Side-chain swaps in a minibinder against a HEPN domain protein

Our target is a HEPN domain-containing protein from Cyanophyceae: MNDLSEARSLLNAANRDLRAMSGMTDSQVFADEIFGFHGQQTAEKALKAWISALGEVFPFTHDVAALLRIIEAKGYDVSSFWELAAFNDFAVRLRYAELENDVEPLDREQSIAMAQAIYQHVDNFISGQVSS

We start from this minibinder of 86 residues: SEALEIARSLDYASEADKERWTELFIAAVRRGDEELARELIAVGVERGGSSLLSHAYDRIQARGLRRILRLFLRFLRDYSRAKRAQ

Folding the sequences together gives this model.
């Protein structure tokens, strides 16, 4: 039995992080690390919501790639969402921000679009489960 | 190119061939051949799908190739963005 109540709760929490990062477009005001943290939280919570909606138990992890693998193992094509694993790097960047000189600057509009895409996909998935 | 012809002929159900693709991608990045690397991404997504991408991510990460992993994810992002624009 899937847990649509838990899934909806996690997705609502993901939406709060999505809204936060969407308000952080000004890099002169908001550091990349803070913006990226909310992007990572959006992806993590949305993927956990998806796993919960599948009736599976998600691990206690911040590893976006690990969460994607769980969904793939259930037979879903997540190839368009593998780019979300880029958010894993923010925990490292927050810890070692001055060590990485060759890292591409964040494209905040694109990052928001990626986070919106996974949020919307999972919202559609959960809604489809209720309607069926 | 010869690398692209190989990639198009691979059996992506095979673990050995997923590793072959991964080595082609790593080699393209190491040579600075960004066009080839991006074309390999397109072939990999279209023919290998999530199974290939999961394999490549894990293998590149396990080898500690942080720059190559970042480029792998960047080129996936760029591919997905271009597909959404169509």
């Amino acid at each position: 039995m899937n847990d649509l109540s838990e899934a909806r709760s996690l997705l609502n929490a993901a939406n709060r992080d999505l809204r936060a990062m969407s308000g952080m477009t000004d890099s002169q005001v908001f550091a990349d690390e803070i913006f990226g943290f909310h992007g990572q939280q959006t992806a993590e919570k949305a993927l956990k919501a998806w796993i919960s909606a599948l009736g599976e138990v998600f691990p206690f992890t911040h590893d976006v790639a690990a969460l994607l693998r769980i969904i793939e193992a259930k037979g879903y094509d997540v190839s368009s969402f593998w780019e979300l694993a880029a958010f894993n790097d923010f925990a490292v960047r927050l810890r070692y921000a001055e060590l990485e000189n060759d890292v591409e600057p964040l494209d905040r509009e694109q990052s928001i679009a990626m986070a919106q895409a996974i949020y919307q996909h999972v919202d559609n998935f959960i809604s489809g489960q209720v309607s069926s | 190119s010869e690398a692209l012809e190989i990639a198009r002929s691979l059996d992506y159900a095979s673990e050995a061939d997923k590793e072959r693709w991964t080595e082609l991608f790593i080699a393209a990045v190491r040579r600075g051949d960004e066009e080839l690397a991006r074309e390999l991404i397109a072939v990999g997504v279209e023919r290998g799908g999530s199974s290939l991408l999961s394999h490549a991510y894990d293998r590149i990460q396990a080898r500690g190739l942080r720059r190559i992993l970042r480029l792998f994810l960047r080129f996936l992002r760029d591919y997905s963005r271009a597909k959404r624009a169509q």

The site has a hydrophobic middle, formed by the target's Trp82, Ala65, Ala85 and Ala86, and a largely acidic rim that includes Glu72, Glu83, Asp102 and Glu104. The binder meets it with helices 4 and 5. Every structure and binding outcome here is computed, and nothing is measured in an assay. We compare each mutant with the running best, which at first is the starting design.

Let's begin with Leu53Ile, on helix 4, where the leucine rests against the target's Ser79 and Trp82. In this binder, the swap is predicted to leave binding about the same, so we keep leucine. Isoleucine loses touch with Ser79, and a salt bridge from binder Arg67 to target Asp102 disappears. It still meets Trp82, which may be the contact that counts.

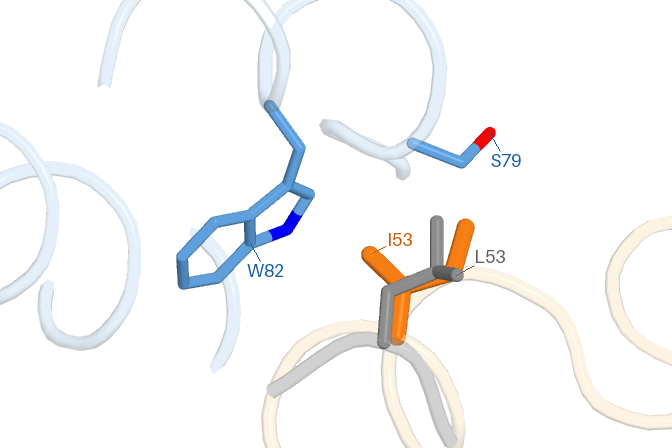
Leu53Ile, with the old side chain in gray, the new one in orange, and the target's Ser79 and Trp82 in blue. Here and below, any dashes link polar atoms that lie close in one sampled model; some don't hold up in repeat predictions, and the text doesn't count them.

Over on helix 5, Leu76Ser replaces a leucine that only grazes the target's Trp82 and Glu83. This mutant's affinity is estimated to be lower than that of the running best. It has no reliable placement on the target, but a small polar serine plausibly removes useful hydrophobic bulk.

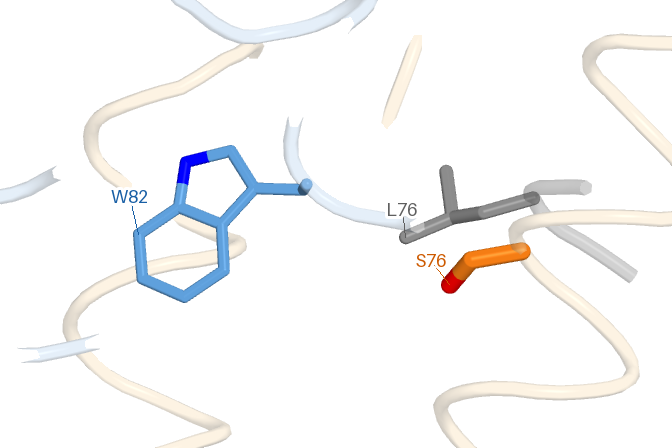
Leu76Ser beside the target's Trp82.

Arg67Ala, also on helix 5, removes the arginine that pairs with the target's Asp102. Under this swap, predicted affinity goes down, and the binding geometry becomes uncertain. Losing a positive charge near an acidic loop may be the cause, though that particular bridge vanishes in Leu53Ile at no evident cost.

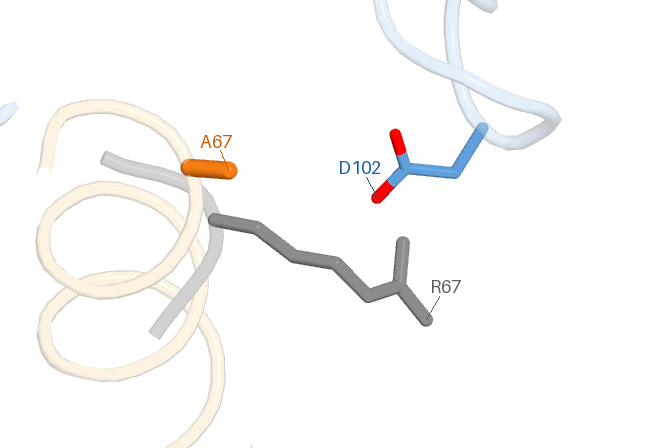
Arg67Ala with the target's Asp102.

Arg70Lys+Leu76Phe changes helix 5 twice. The arginine forms salt bridges with the target's Glu100 and Asp102, while the leucine brushes Trp82 and Glu83. The prediction is a probable impairment, with no trustworthy structure to inspect. Lysine has less reach than arginine and phenylalanine is bulkier than leucine, so either could be responsible.

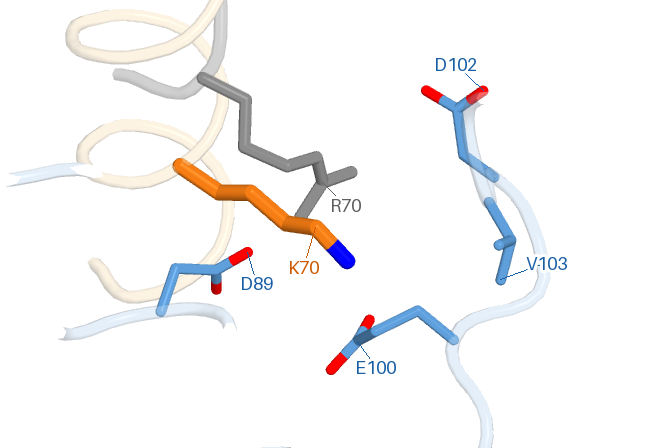
Arg70Lys among the target's Asp89, Glu100, Asp102 and Val103.

Now take Leu73Tyr, where the helix 5 leucine lies over the target's Ala85 and Ala86. In this binder, the swap reduces modelled binding. The tyrosine's contacts can't be assigned, but alanines let a helix approach closely, probably leaving little room for a large ring with a polar tip.

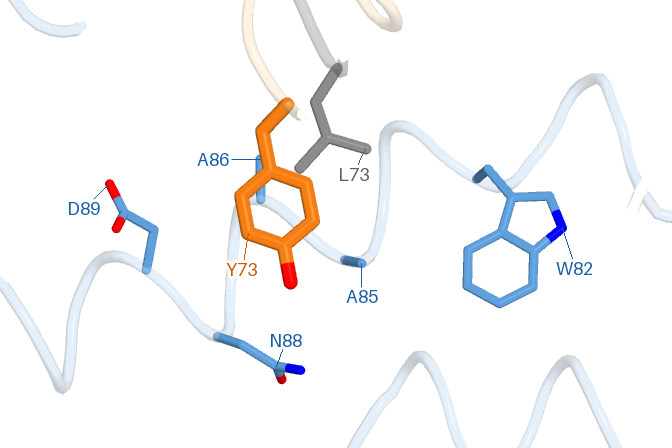
Leu73Tyr with the target's Trp82, Ala85, Ala86, Asn88 and Asp89.

In Gln61Glu+Arg77Met, the glutamine on helix 4 has no steady partner. The arginine on helix 5 lies against the target's Glu83, Gln110 and Met114, hydrogen bonding to Gln110 and forming a salt bridge with Glu104. Affinity is estimated to be higher, and this becomes the running best. Glu61 finds no steady partner either, while Met77 nestles against target Gln110 and Met114 and bonds to Gln110 through its backbone. Binder Ser50 also trades a hydrogen bond with target Asp77 for one with Glu72. A flexible nonpolar chain plausibly suits the patch around Met114, but we can't separate the two swaps.

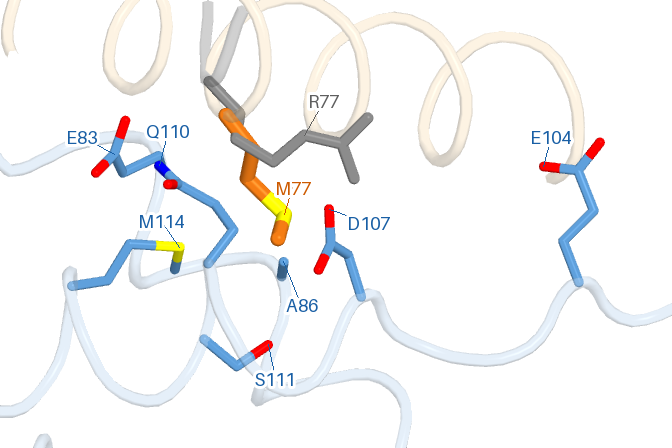
Arg77Met with target residues including Glu83, Glu104, Gln110 and Met114.

Leu53Pro returns to the leucine that covers the target's Ser79 and Trp82. Under this swap, computed affinity goes down sharply, and no dependable complex emerges. Proline lacks the backbone hydrogen that helices use for bonding, so it may distort helix 4 as well as uncover the tryptophan.

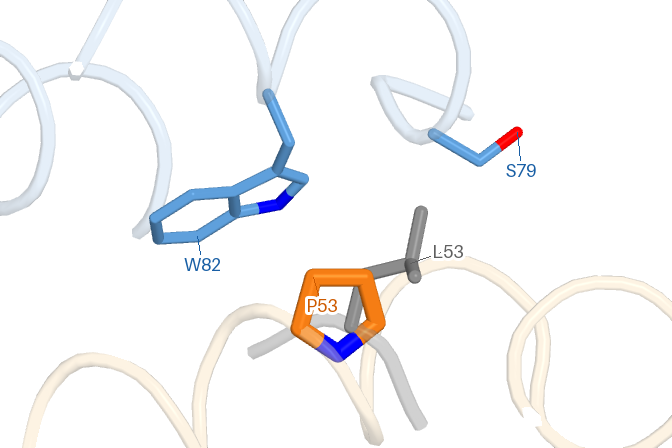
Leu53Pro beside the target's Ser79 and Trp82.

Tyr57Lys+Arg81Lys involves both helices. The tyrosine on helix 4 sits against the target's Ala65, Trp82 and Ala85 and hydrogen bonds to Asn88; the arginine on helix 5 pairs with target Asp107 and touches Gln110. The forecast is a large impairment, with the binder's position unresolved. I suspect the charge introduced at the hydrophobic middle, although this pair can't establish that.

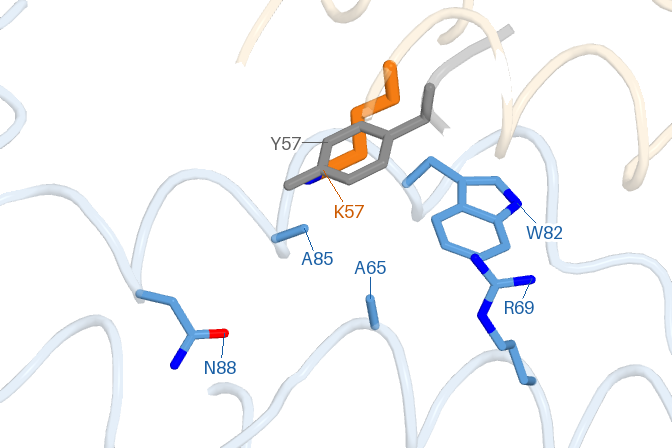
Tyr57Lys among the target's Ala65, Arg69, Trp82, Ala85 and Asn88.

Leu53Ala+Arg74Thr shortens both the leucine over the target's Ser79 and Trp82 and a helix 5 arginine paired with target Glu104. In this binder, the pair greatly reduces predicted binding. No clear arrangement emerges, but alanine presumably covers less of the tryptophan, and threonine cannot form a salt bridge. Either loss could matter.

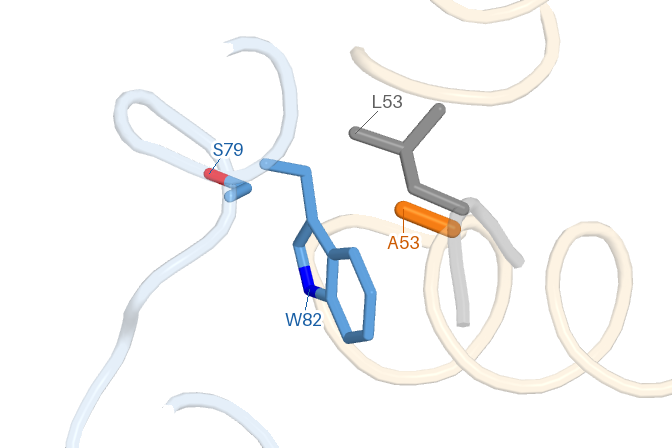
Leu53Ala with the target's Ser79 and Trp82.

Next is Leu76Ile, at a leucine that now leans on the target's Glu83. This mutant's affinity is estimated to be far lower than that of the running best, and its contacts are uncertain. Isoleucine is just as large but branches nearer the backbone. Together with the serine and phenylalanine mutants, this suggests that leucine's particular shape, or its liking for helices, matters here.

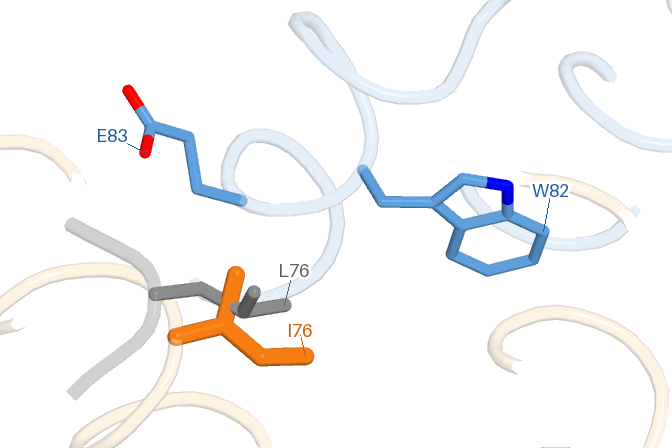
Leu76Ile beside the target's Trp82 and Glu83.

Ser50Tyr changes a helix 4 serine that hydrogen bonds to the target's Glu72 and sits against Val78 and Ser79. Under this swap, expected affinity falls steeply, and the binder can't be placed with confidence. The likely trouble is crowding, since serine fits close to the target and tyrosine needs much more space.

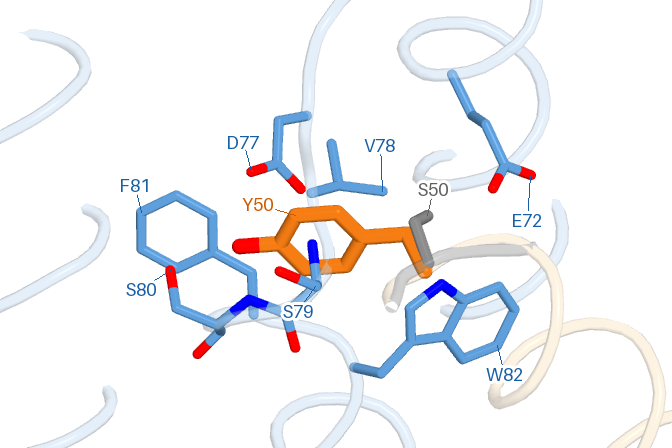
Ser50Tyr, laid onto the earlier design's pose, with target residues including Glu72, Val78 and Ser79.

Ile26Val+Met77Arg trims a helix 2 residue that has no steady target contact, and restores arginine where methionine meets the target's Gln110 and Met114. The prediction is a probable impairment. Arginine touches only Gln110, and the links from binder Ser50 to target Glu72 and from binder Arg66 to target Glu100 are lost. That fits a preference for methionine, though the valine could contribute.

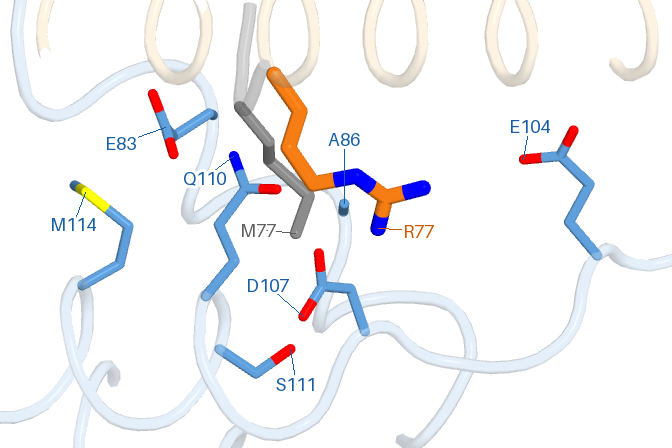
Met77Arg with target residues including Glu83, Glu104, Gln110 and Met114.

Asp58Ser replaces a helix 4 aspartate that forms a salt bridge with the target's Arg69. We log a predicted improvement on the running best and carry it forward. Serine holds Arg69 with a hydrogen bond, and binder Leu76 now settles against target Trp82. Perhaps a small neutral partner lets the helices seat better on this mostly acidic surface.

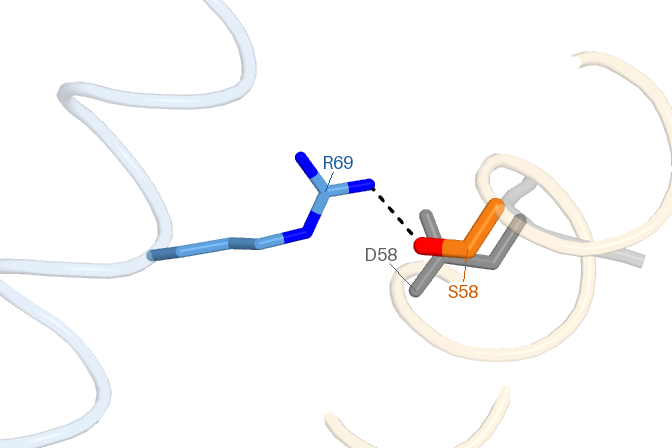
Asp58Ser beside the target's Arg69.

Ser80Asn lengthens a helix 5 residue that hydrogen bonds to the target's Glu83. In this binder, the swap boosts predicted binding substantially, giving a new running best. Asparagine keeps the hydrogen bond and also lies against the glutamate, so its extra reach probably makes a snugger fit.

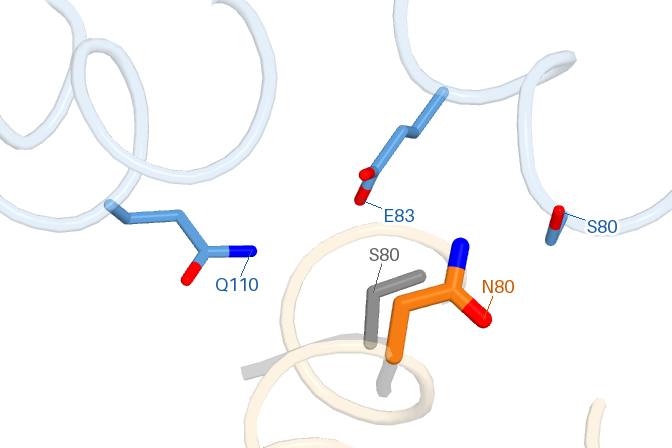
The binder's Ser80Asn with the target's own Ser80, Glu83 and Gln110.

Next door, Arg81Ser removes the arginine that pairs with the target's Asp107 and touches Gln110. Affinity is estimated to be higher, so this swap joins the running best. Serine gives up the salt bridge but still touches Gln110, which now hydrogen bonds to binder Asp78 in place of binder Met77 and Arg84. The smaller side chain may allow a more comfortable arrangement around that glutamine.

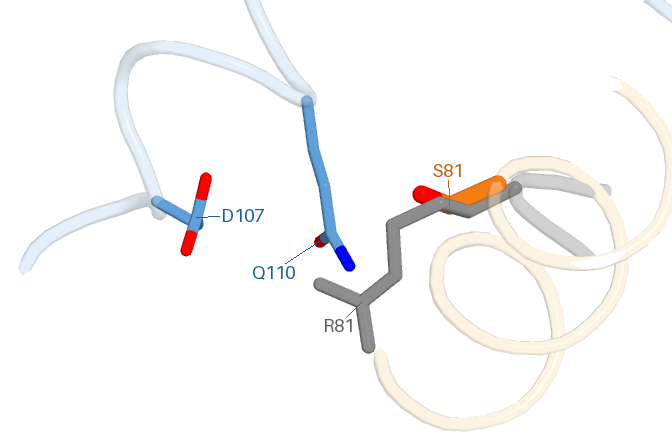
Arg81Ser with the target's Asp107 and Gln110.

Glu61Lys reverses the charge of a helix 4 glutamate that now sits near the target's similarly charged Asp63. Under this swap, modelled affinity holds steady, and we keep glutamate. Lysine finds no lasting partner. Binder Leu73 gains contact with target Asp89, but binder Arg70 meets the like charge of target Arg93, and binder Ser54 and Tyr57 lose hydrogen bonds. These shifts may cancel any relief from repulsion.

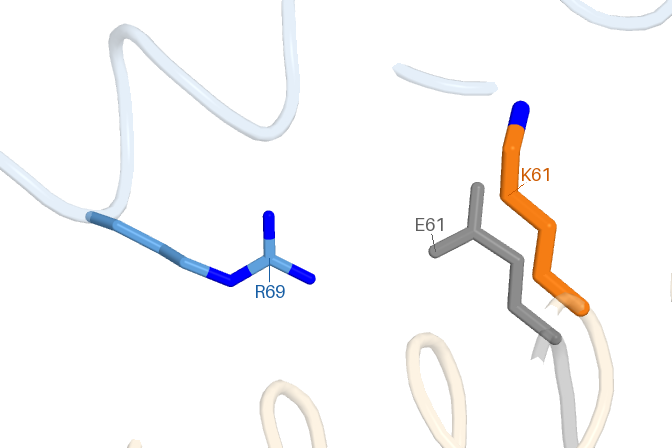
Glu61Lys with the target's Arg69.

The best design overall carries Asp58Ser+Gln61Glu+Arg77Met+Ser80Asn+Arg81Ser. It is predicted to bind far better than the start, with a confidently modelled interface. Here is its sequence: SEALEIARSLDYASEADKERWTELFIAAVRRGDEELARELIAVGVERGGSSLLSHAYSRIEARGLRRILRLFLRFLMDYNSAKRAQ

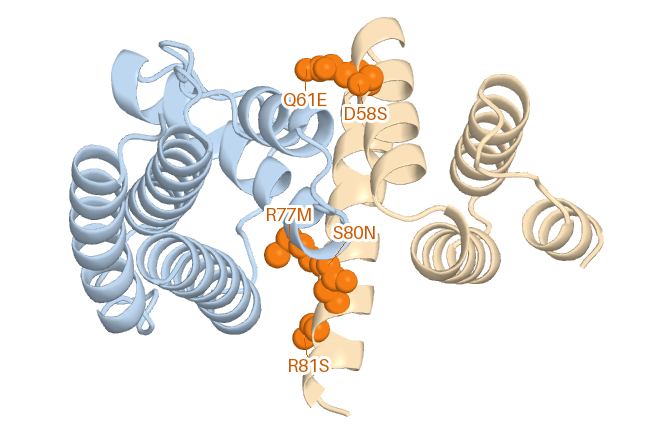
The final complex, with the target in pale blue, the binder in pale orange, and side chains that differ from the start as orange spheres.

So what does this target want? The predictions favor a closely fitted hydrophobic middle, with binder Leu53, Tyr57 and Leu76 around the target's Trp82, and binder Leu73 over its Ala85 and Ala86. Binder position 53 tolerates isoleucine, whereas 76 does best with leucine. Methionine appears to suit binder position 77, against the target's Leu106 and Met114, though it is never tested alone.

Around the rim, the predictions favor modest, neutral polar side chains on the binder: serine at 50, 58 and 81, facing the target's Glu72, Arg69 and Gln110 respectively, and especially asparagine at 80, facing its Glu83. They also favor keeping binder Arg67, and less certainly Arg70 and Arg74, near the acidic loop. They disfavor tyrosine at binder positions 50 and 73, proline at 53, and probably a charge at 57. And a salt bridge alone is no reason to keep a residue: at 58 and 81, giving one up improves predicted binding.